# Two Helices Against a Helical Face: A Binder for a DUF1330 Protein

The surface this binder covers is mostly helix, with a few loop residues and the edge of a strand beside it. It belongs to a bacterial DUF1330 domain-containing protein, and the binder is an 80-residue minibinder that lays two helices across it. Every structure and every binding outcome below is computed; nothing here has been measured at the bench.

Target: MTAYISITREKTRDPELFEEYKSKVRSTLAAYGAVILANQGRHDVLEGAPTEGVVLLKFSTYDDALAWYHSEAYQSVSVPRLQGSDHRYVIFDGMDGS

Starting design: SPPPSPPEAEALRVIAFLRRQLRAARRQLAAVRRARAQGEIGGEEGEEAEREARRDVRVYRQRLRRQYRYYYEMFRAQQQ

The covered patch is mixed. The target's L66, V79 and L82 are greasy, E72 and D86 carry negative charge, R13 and R81 carry positive charge, and H70, Q75, S76 and S78 offer polar groups. In the starting model, the binder's helix 1 brings E10, R13, V14 and F17 to the stretch from E72 to V79. Helix 2 brings R55, V59, Y60, R63, Q67 and Y70 to the target's R13, D86, L82, Q75, H70 and L66. Each trial below changes the best design so far.

## Trial 1: R13K, L18F and Y60W

The binder bearing R13K, L18F and Y60W is predicted to perform about like the best design so far, which stays as it was. On helix 1, R13 forms a salt bridge with the target's E72; K13 still lies against E72 but loses that bridge. L18 only brushes Q75, while F18 rests firmly on it. On helix 2, Y60 covers L82, and W60 reaches V79 as well. Elsewhere, the binder's R55 loses its salt bridge to D86 and V59 loses L82. Perhaps the added aromatic surface offsets the lost charge pairing, but three swaps together can't settle that.

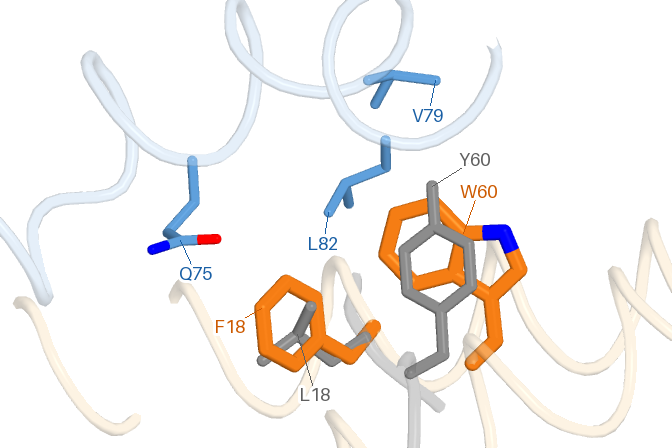
Y60W and L18F, with the old side chains in gray, the new ones in orange and the target's Q75, V79 and L82 in blue. Here and below, any dashes link polar atoms that lie close in one sampled model; a bond that most other predictions lack is treated as absent in the text.

## Trial 2: R13K

One would expect the R13K variant to bind the target more weakly than the best design so far, so the swap is dropped. R13 both covers the target's E72 and pairs with its charge. K13 is also positive, yet it makes only glancing contact with E72, and R55's salt bridge to D86 disappears too. Arginine's larger charged group probably holds the glutamate better than lysine's single amine.

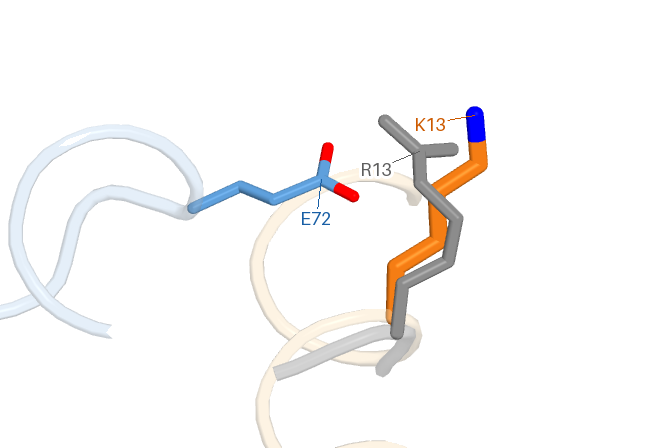
R13K on helix 1, beside the target's E72.

## Trial 3: D56N

Predicted binding affinity following D56N turns out higher, and N56 is carried forward. D56 sits on helix 2, at the fringe of the interface, where it lightly touches the target's L82 and Q83. N56 makes no steady contact at all, and R55 again loses its salt bridge to D86. The contacts don't explain the gain. At most, one can infer that a neutral side chain is easier to place near greasy L82 than a charged one.

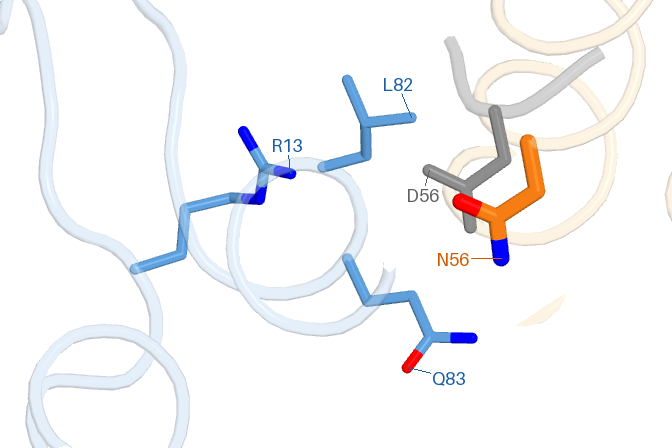
D56N on helix 2, with the target's R13, L82 and Q83.

## Trial 4: E10Q

If you make E10Q in this binder, predicted binding to the target goes down, and E10 stays. This residue, near the start of helix 1, hydrogen-bonds to the backbone of the target's E72 and lies against that residue, despite the like charges. Q10 keeps the hydrogen bond and the packing, and removes the charge clash. On paper that looks harmless or even helpful, so the contacts leave this result unexplained.

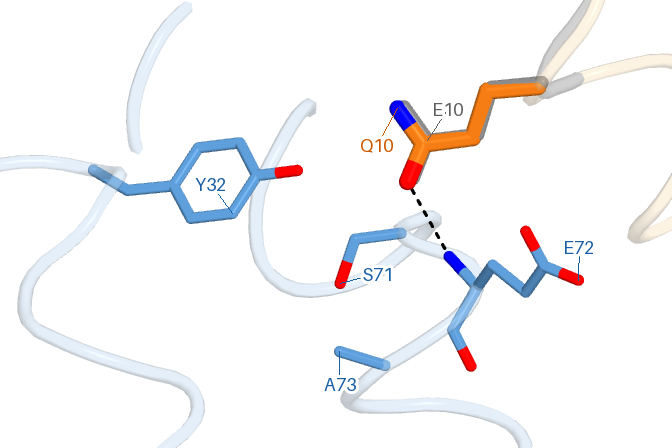
E10Q on helix 1, with the target's Y32, S71, E72 and A73.

## Trial 5: L18W, R55H and V59A

The thing to know about L18W, R55H and V59A is that together they are predicted to strengthen the interaction with the target; all three are carried forward. On helix 1, L18 grazes Q75, whereas W18 hydrogen-bonds to Q75 and covers V79 and L82. On helix 2, R55 sits against the target's R13, positive beside positive. H55 stays against R13, now with a hydrogen bond to it and another to the backbone of L82. V59 gives up its contact with L82 on becoming A59, and Q67 gains a hold on Q75. Tryptophan's broad ring suits the greasy V79 and L82, a likely contributor, but the trial can't divide the credit.

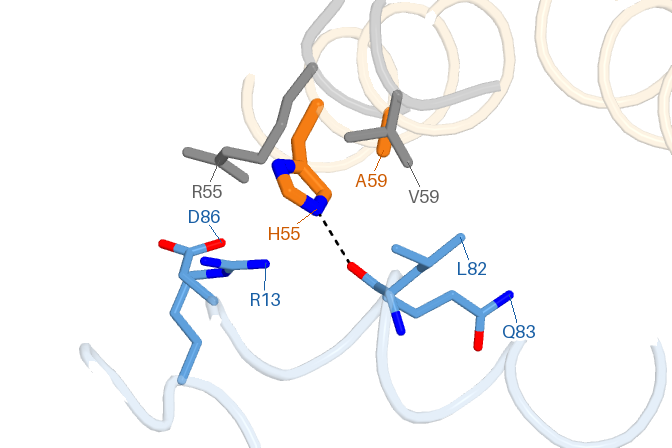
R55H and V59A on helix 2, with the target's R13, L82, Q83 and D86.

## Trial 6: V14Y

Following V14Y, the complex with the target is predicted to be far less stable, and V14 is kept. V14 is a compact greasy residue in the middle of helix 1's contact face, resting on the target's E72 and Q75. Y14 touches the same residues, but its neighbors suffer: R13 no longer lies against E72, F17 loses S76, and R63 loses its hydrogen bond to Q75. The likely reason is size, with tyrosine too bulky for a spot that valine fills.

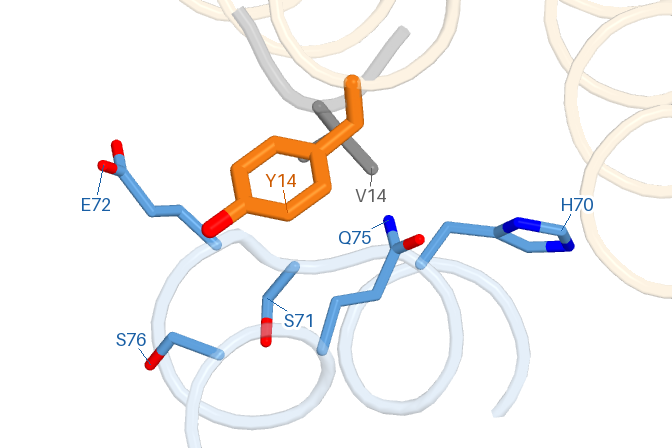
V14Y on helix 1, with the target's H70, S71, E72, Q75 and S76.

## Trial 7: E10A, F17W and Q67K

The binder bearing E10A, F17W and Q67K is predicted to underperform the best design so far, and none of the three is kept. A10 loses E10's hydrogen bond to the backbone of E72 and most of its contact there. W17 covers the target's S76 and V79 just as F17 does. On helix 2, K67 keeps its hold on H70 but gives up the hydrogen bond to Q75. The binder's R66 also lets go of Y69 and H70. Alanine is too short to replace glutamate's reach, which may contribute, but the blame can't be assigned to one swap.

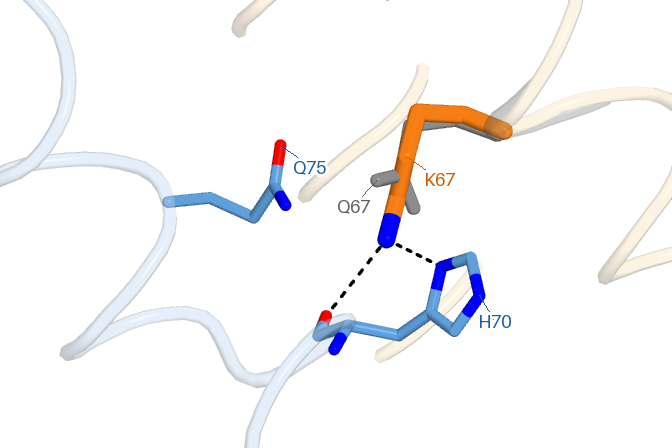
Q67K on helix 2, with the target's H70 and Q75.

## Trial 8: R63Q

One would expect the R63Q variant to bind the target more tightly than the best design so far, and Q63 is carried forward. R63, midway along helix 2, hydrogen-bonds to the target's Q75 and S78 but sits near R81, which has the same charge. Q63 keeps Q75, trades S78 for a hydrogen bond to Y69, and still covers L82. Around it, Q21 gains V79 and Y60 gains Q83, while R66 loses Y69 and H70. Relief from the repulsion with R81 is a plausible reason.

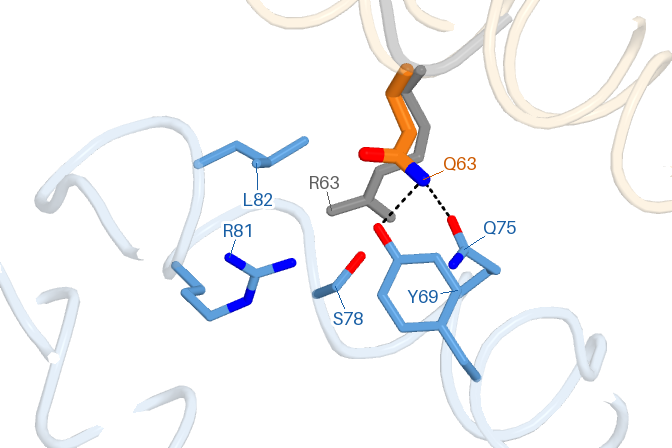
R63Q on helix 2, with the target's Y69, Q75, S78, R81 and L82.

## Trial 9: Y71L

Predicted binding affinity following Y71L turns out about unchanged, so Y71 stays. This helix 2 residue has no steady contact with the target, and neither does L71. The only recorded shift is at Y60, which loses its packing on Q83. A swap away from the contact surface probably has little to act on.

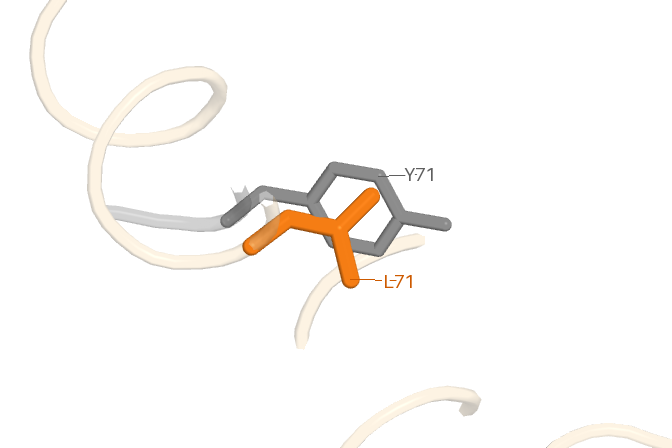
Y71L on helix 2, with no target residue close enough to be drawn.

## Trial 10: A24L, R26K and Y60F

If you make A24L, R26K and Y60F in this binder, predicted binding to the target stays roughly put, and the best design so far is unchanged. Positions 24 and 26, on helix 1, have no steady target contact before or after. Y60 covers the target's L82 and Q83 and hydrogen-bonds to Q83. F60 loses that hydrogen bond but keeps both neighbors and adds V79. The ring may matter more here than the hydroxyl, though the accompanying swaps leave some doubt.

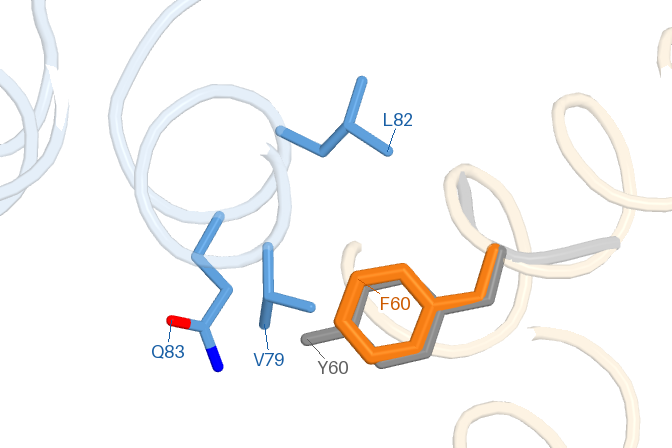
Y60F on helix 2, with the target's V79, L82 and Q83.

## Trial 11: Q67T

The thing to know about Q67T is that it is predicted to leave the interaction with the target about as it was; Q67 stays. Q67 hydrogen-bonds to the target's H70 and Q75 and lies against both. The shorter T67 only grazes them. Meanwhile W18 settles on Q75, Y70 on L66, and Y71 hydrogen-bonds to the backbone of H70. These new contacts may make up for what threonine can't reach.

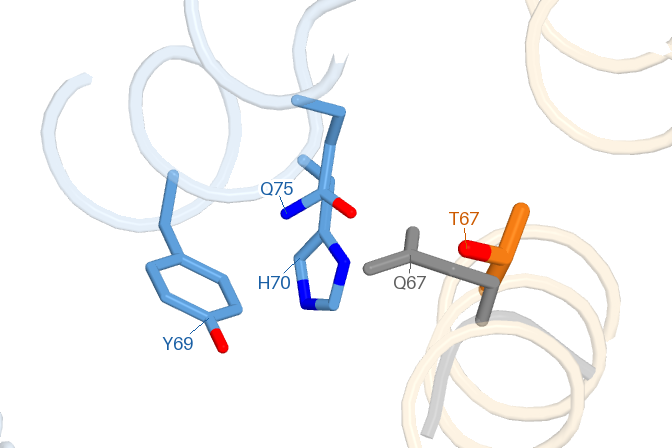
Q67T on helix 2, with the target's Y69, H70 and Q75.

## Trial 12: Y60R

Following Y60R, the complex with the target is predicted to be far less stable, and Y60 stays. The tyrosine covers L82 and Q83 and hydrogen-bonds to Q83. With R60, the model doesn't settle on a trustworthy arrangement, so there are no new contacts to compare. The likely problem is a positive charge replacing an aromatic ring beside greasy L82.

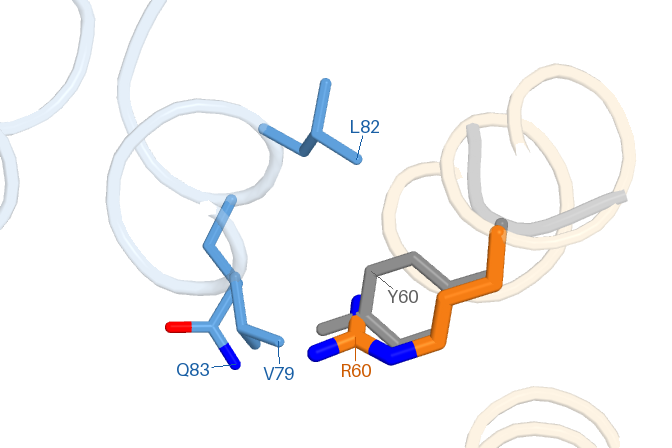
Y60R, laid onto the earlier design's pose, with the target's V79, L82 and Q83.

## Trial 13: A9E

The binder bearing A9E is predicted to perform about like the best design so far, and A9 is kept. Neither the small alanine nor the charged glutamate makes steady contact with the target from this spot on helix 1. Being next to E10 in sequence evidently doesn't make it part of the interface.

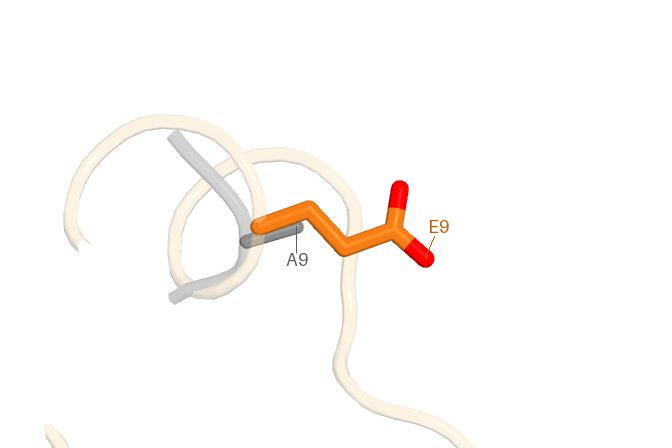
A9E on helix 1, with no target residue close enough to be drawn.

## Trial 14: R23A

One would expect the R23A variant to bind the target about as tightly as the best design so far, which keeps R23. The swap removes a long, positive side chain from helix 1, but that side chain has no steady target contact to lose.

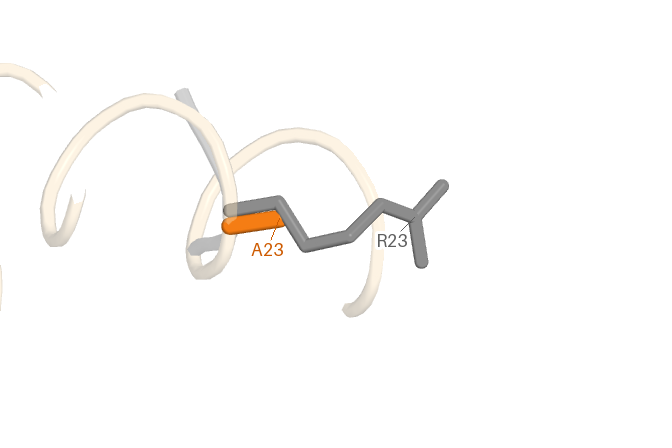
R23A on helix 1, with no target residue close enough to be drawn.

## Trial 15: P7L

Predicted binding affinity following P7L turns out about unchanged, and P7 stays. Position 7, at the start of helix 1, doesn't hold the target with either residue. E10 does pick up contact with the target's S71, but with no clear benefit.

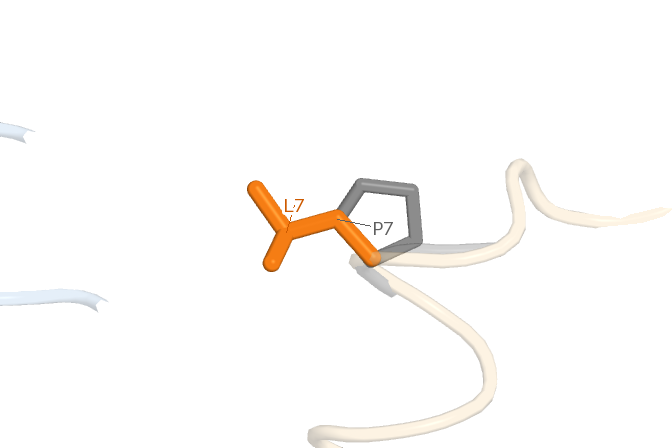
P7L at the start of helix 1, with no target residue close enough to be drawn.

## Trial 16: A59L

If you make A59L in this binder, predicted binding to the target goes down, so A59 stays. A59 lightly touches L82 from helix 2, and L59 covers it properly. Yet H55 loses its hydrogen bond to the backbone of L82, Y60 loses Q83, and Q67 loses its packing on H70. The larger side chain probably gains its own contact at its neighbors' expense.

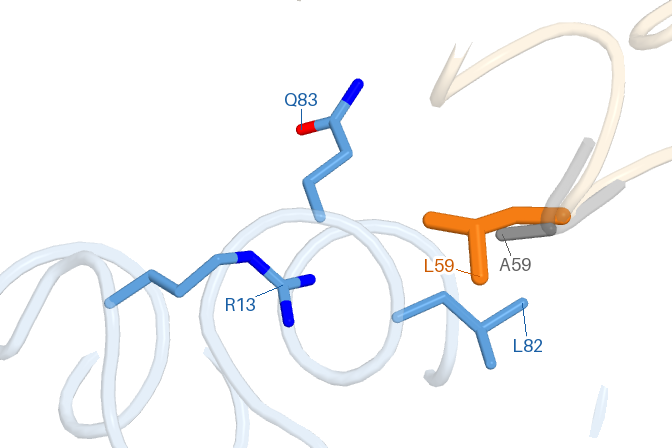
A59L on helix 2, with the target's R13, L82 and Q83.

## Trial 17: E10Y

The thing to know about E10Y is that it is predicted to weaken the interaction with the target; E10 stays again. Y10 gives up the hydrogen bond to the backbone of E72 and only skims that residue, while Y60 loses Q83. Tyrosine's bulk seems a poor substitute for glutamate's polar grip here.

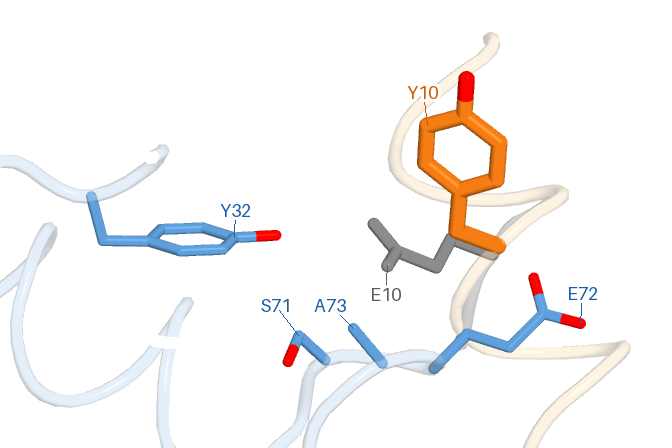
E10Y on helix 1, with the target's Y32, S71, E72 and A73.

## Trial 18: A30R

Following A30R, the complex with the target is predicted to be about equally stable, and A30 stays. The swap adds length and positive charge toward the end of helix 1, but neither residue makes steady contact with the target.

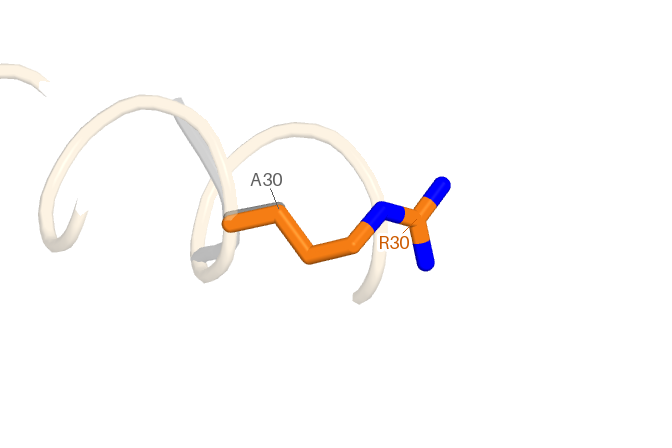
A30R on helix 1, with no target residue close enough to be drawn.

## Trial 19: Q21N

The binder bearing Q21N is predicted to perform about like the best design so far, so Q21 stays. Q21 rests on the target's V79 from helix 1. The shorter N21 barely reaches it, suggesting that this contact adds little.

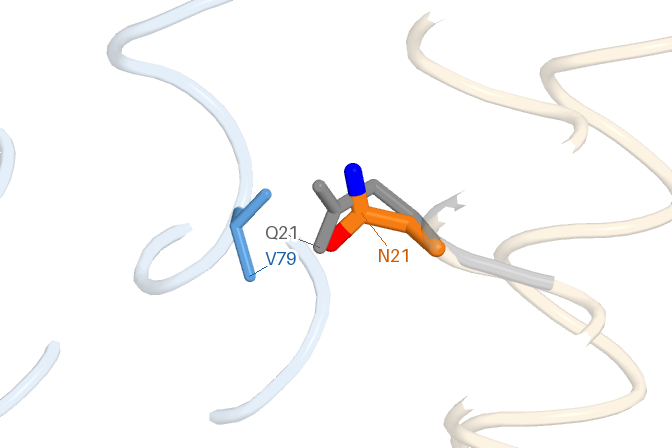
Q21N on helix 1, with the target's V79.

## The overall best

The best design overall is the one from the R63Q trial. It carries L18W, R55H, D56N, V59A and R63Q, and is predicted to bind far better than the starting design.

Final design: SPPPSPPEAEALRVIAFWRRQLRAARRQLAAVRRARAQGEIGGEEGEEAEREARHNVRAYRQQLRRQYRYYYEMFRAQQQ

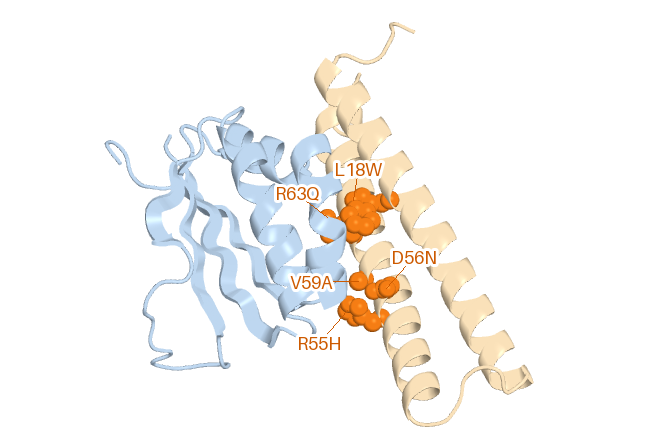
The whole final complex, with the target in pale blue, the binder in pale orange and the side chains that differ from the start as orange spheres.

## What this target wants from a binder

On helix 1, the predictions favor glutamate at position 10 and arginine at 13, both working around the target's E72. Every replacement tried at 10 comes with weaker predicted binding, though alanine was tested only in company and the glutamine result remains unexplained. Lysine is a poor stand-in for R13 on its own. Position 14 wants something compact like valine, and F17 supplies greasy cover for V79. Tryptophan at 18 looks well suited to V79 and L82, but it arrived with other swaps.

On helix 2, position 60 wants an aromatic ring over L82: tryptophan and phenylalanine held up in combinations, while arginine fared very badly. Position 59 should stay small so its neighbors can keep their grip. A neutral, polar glutamine at 63 serves Y69 and Q75 without confronting R81. Histidine at 55 makes promising contacts with R13 and L82, again without isolated proof, and asparagine is favored over aspartate at 56. Position 67 is more forgiving, since threonine does about as well as glutamine.

What to avoid is bulk in the tight spots at 14 and 59, and positive charge at 60 or near R81. Positions without steady target contact, such as 7, 9, 23, 30 and 71, tolerate the swaps tried but offer little predicted gain.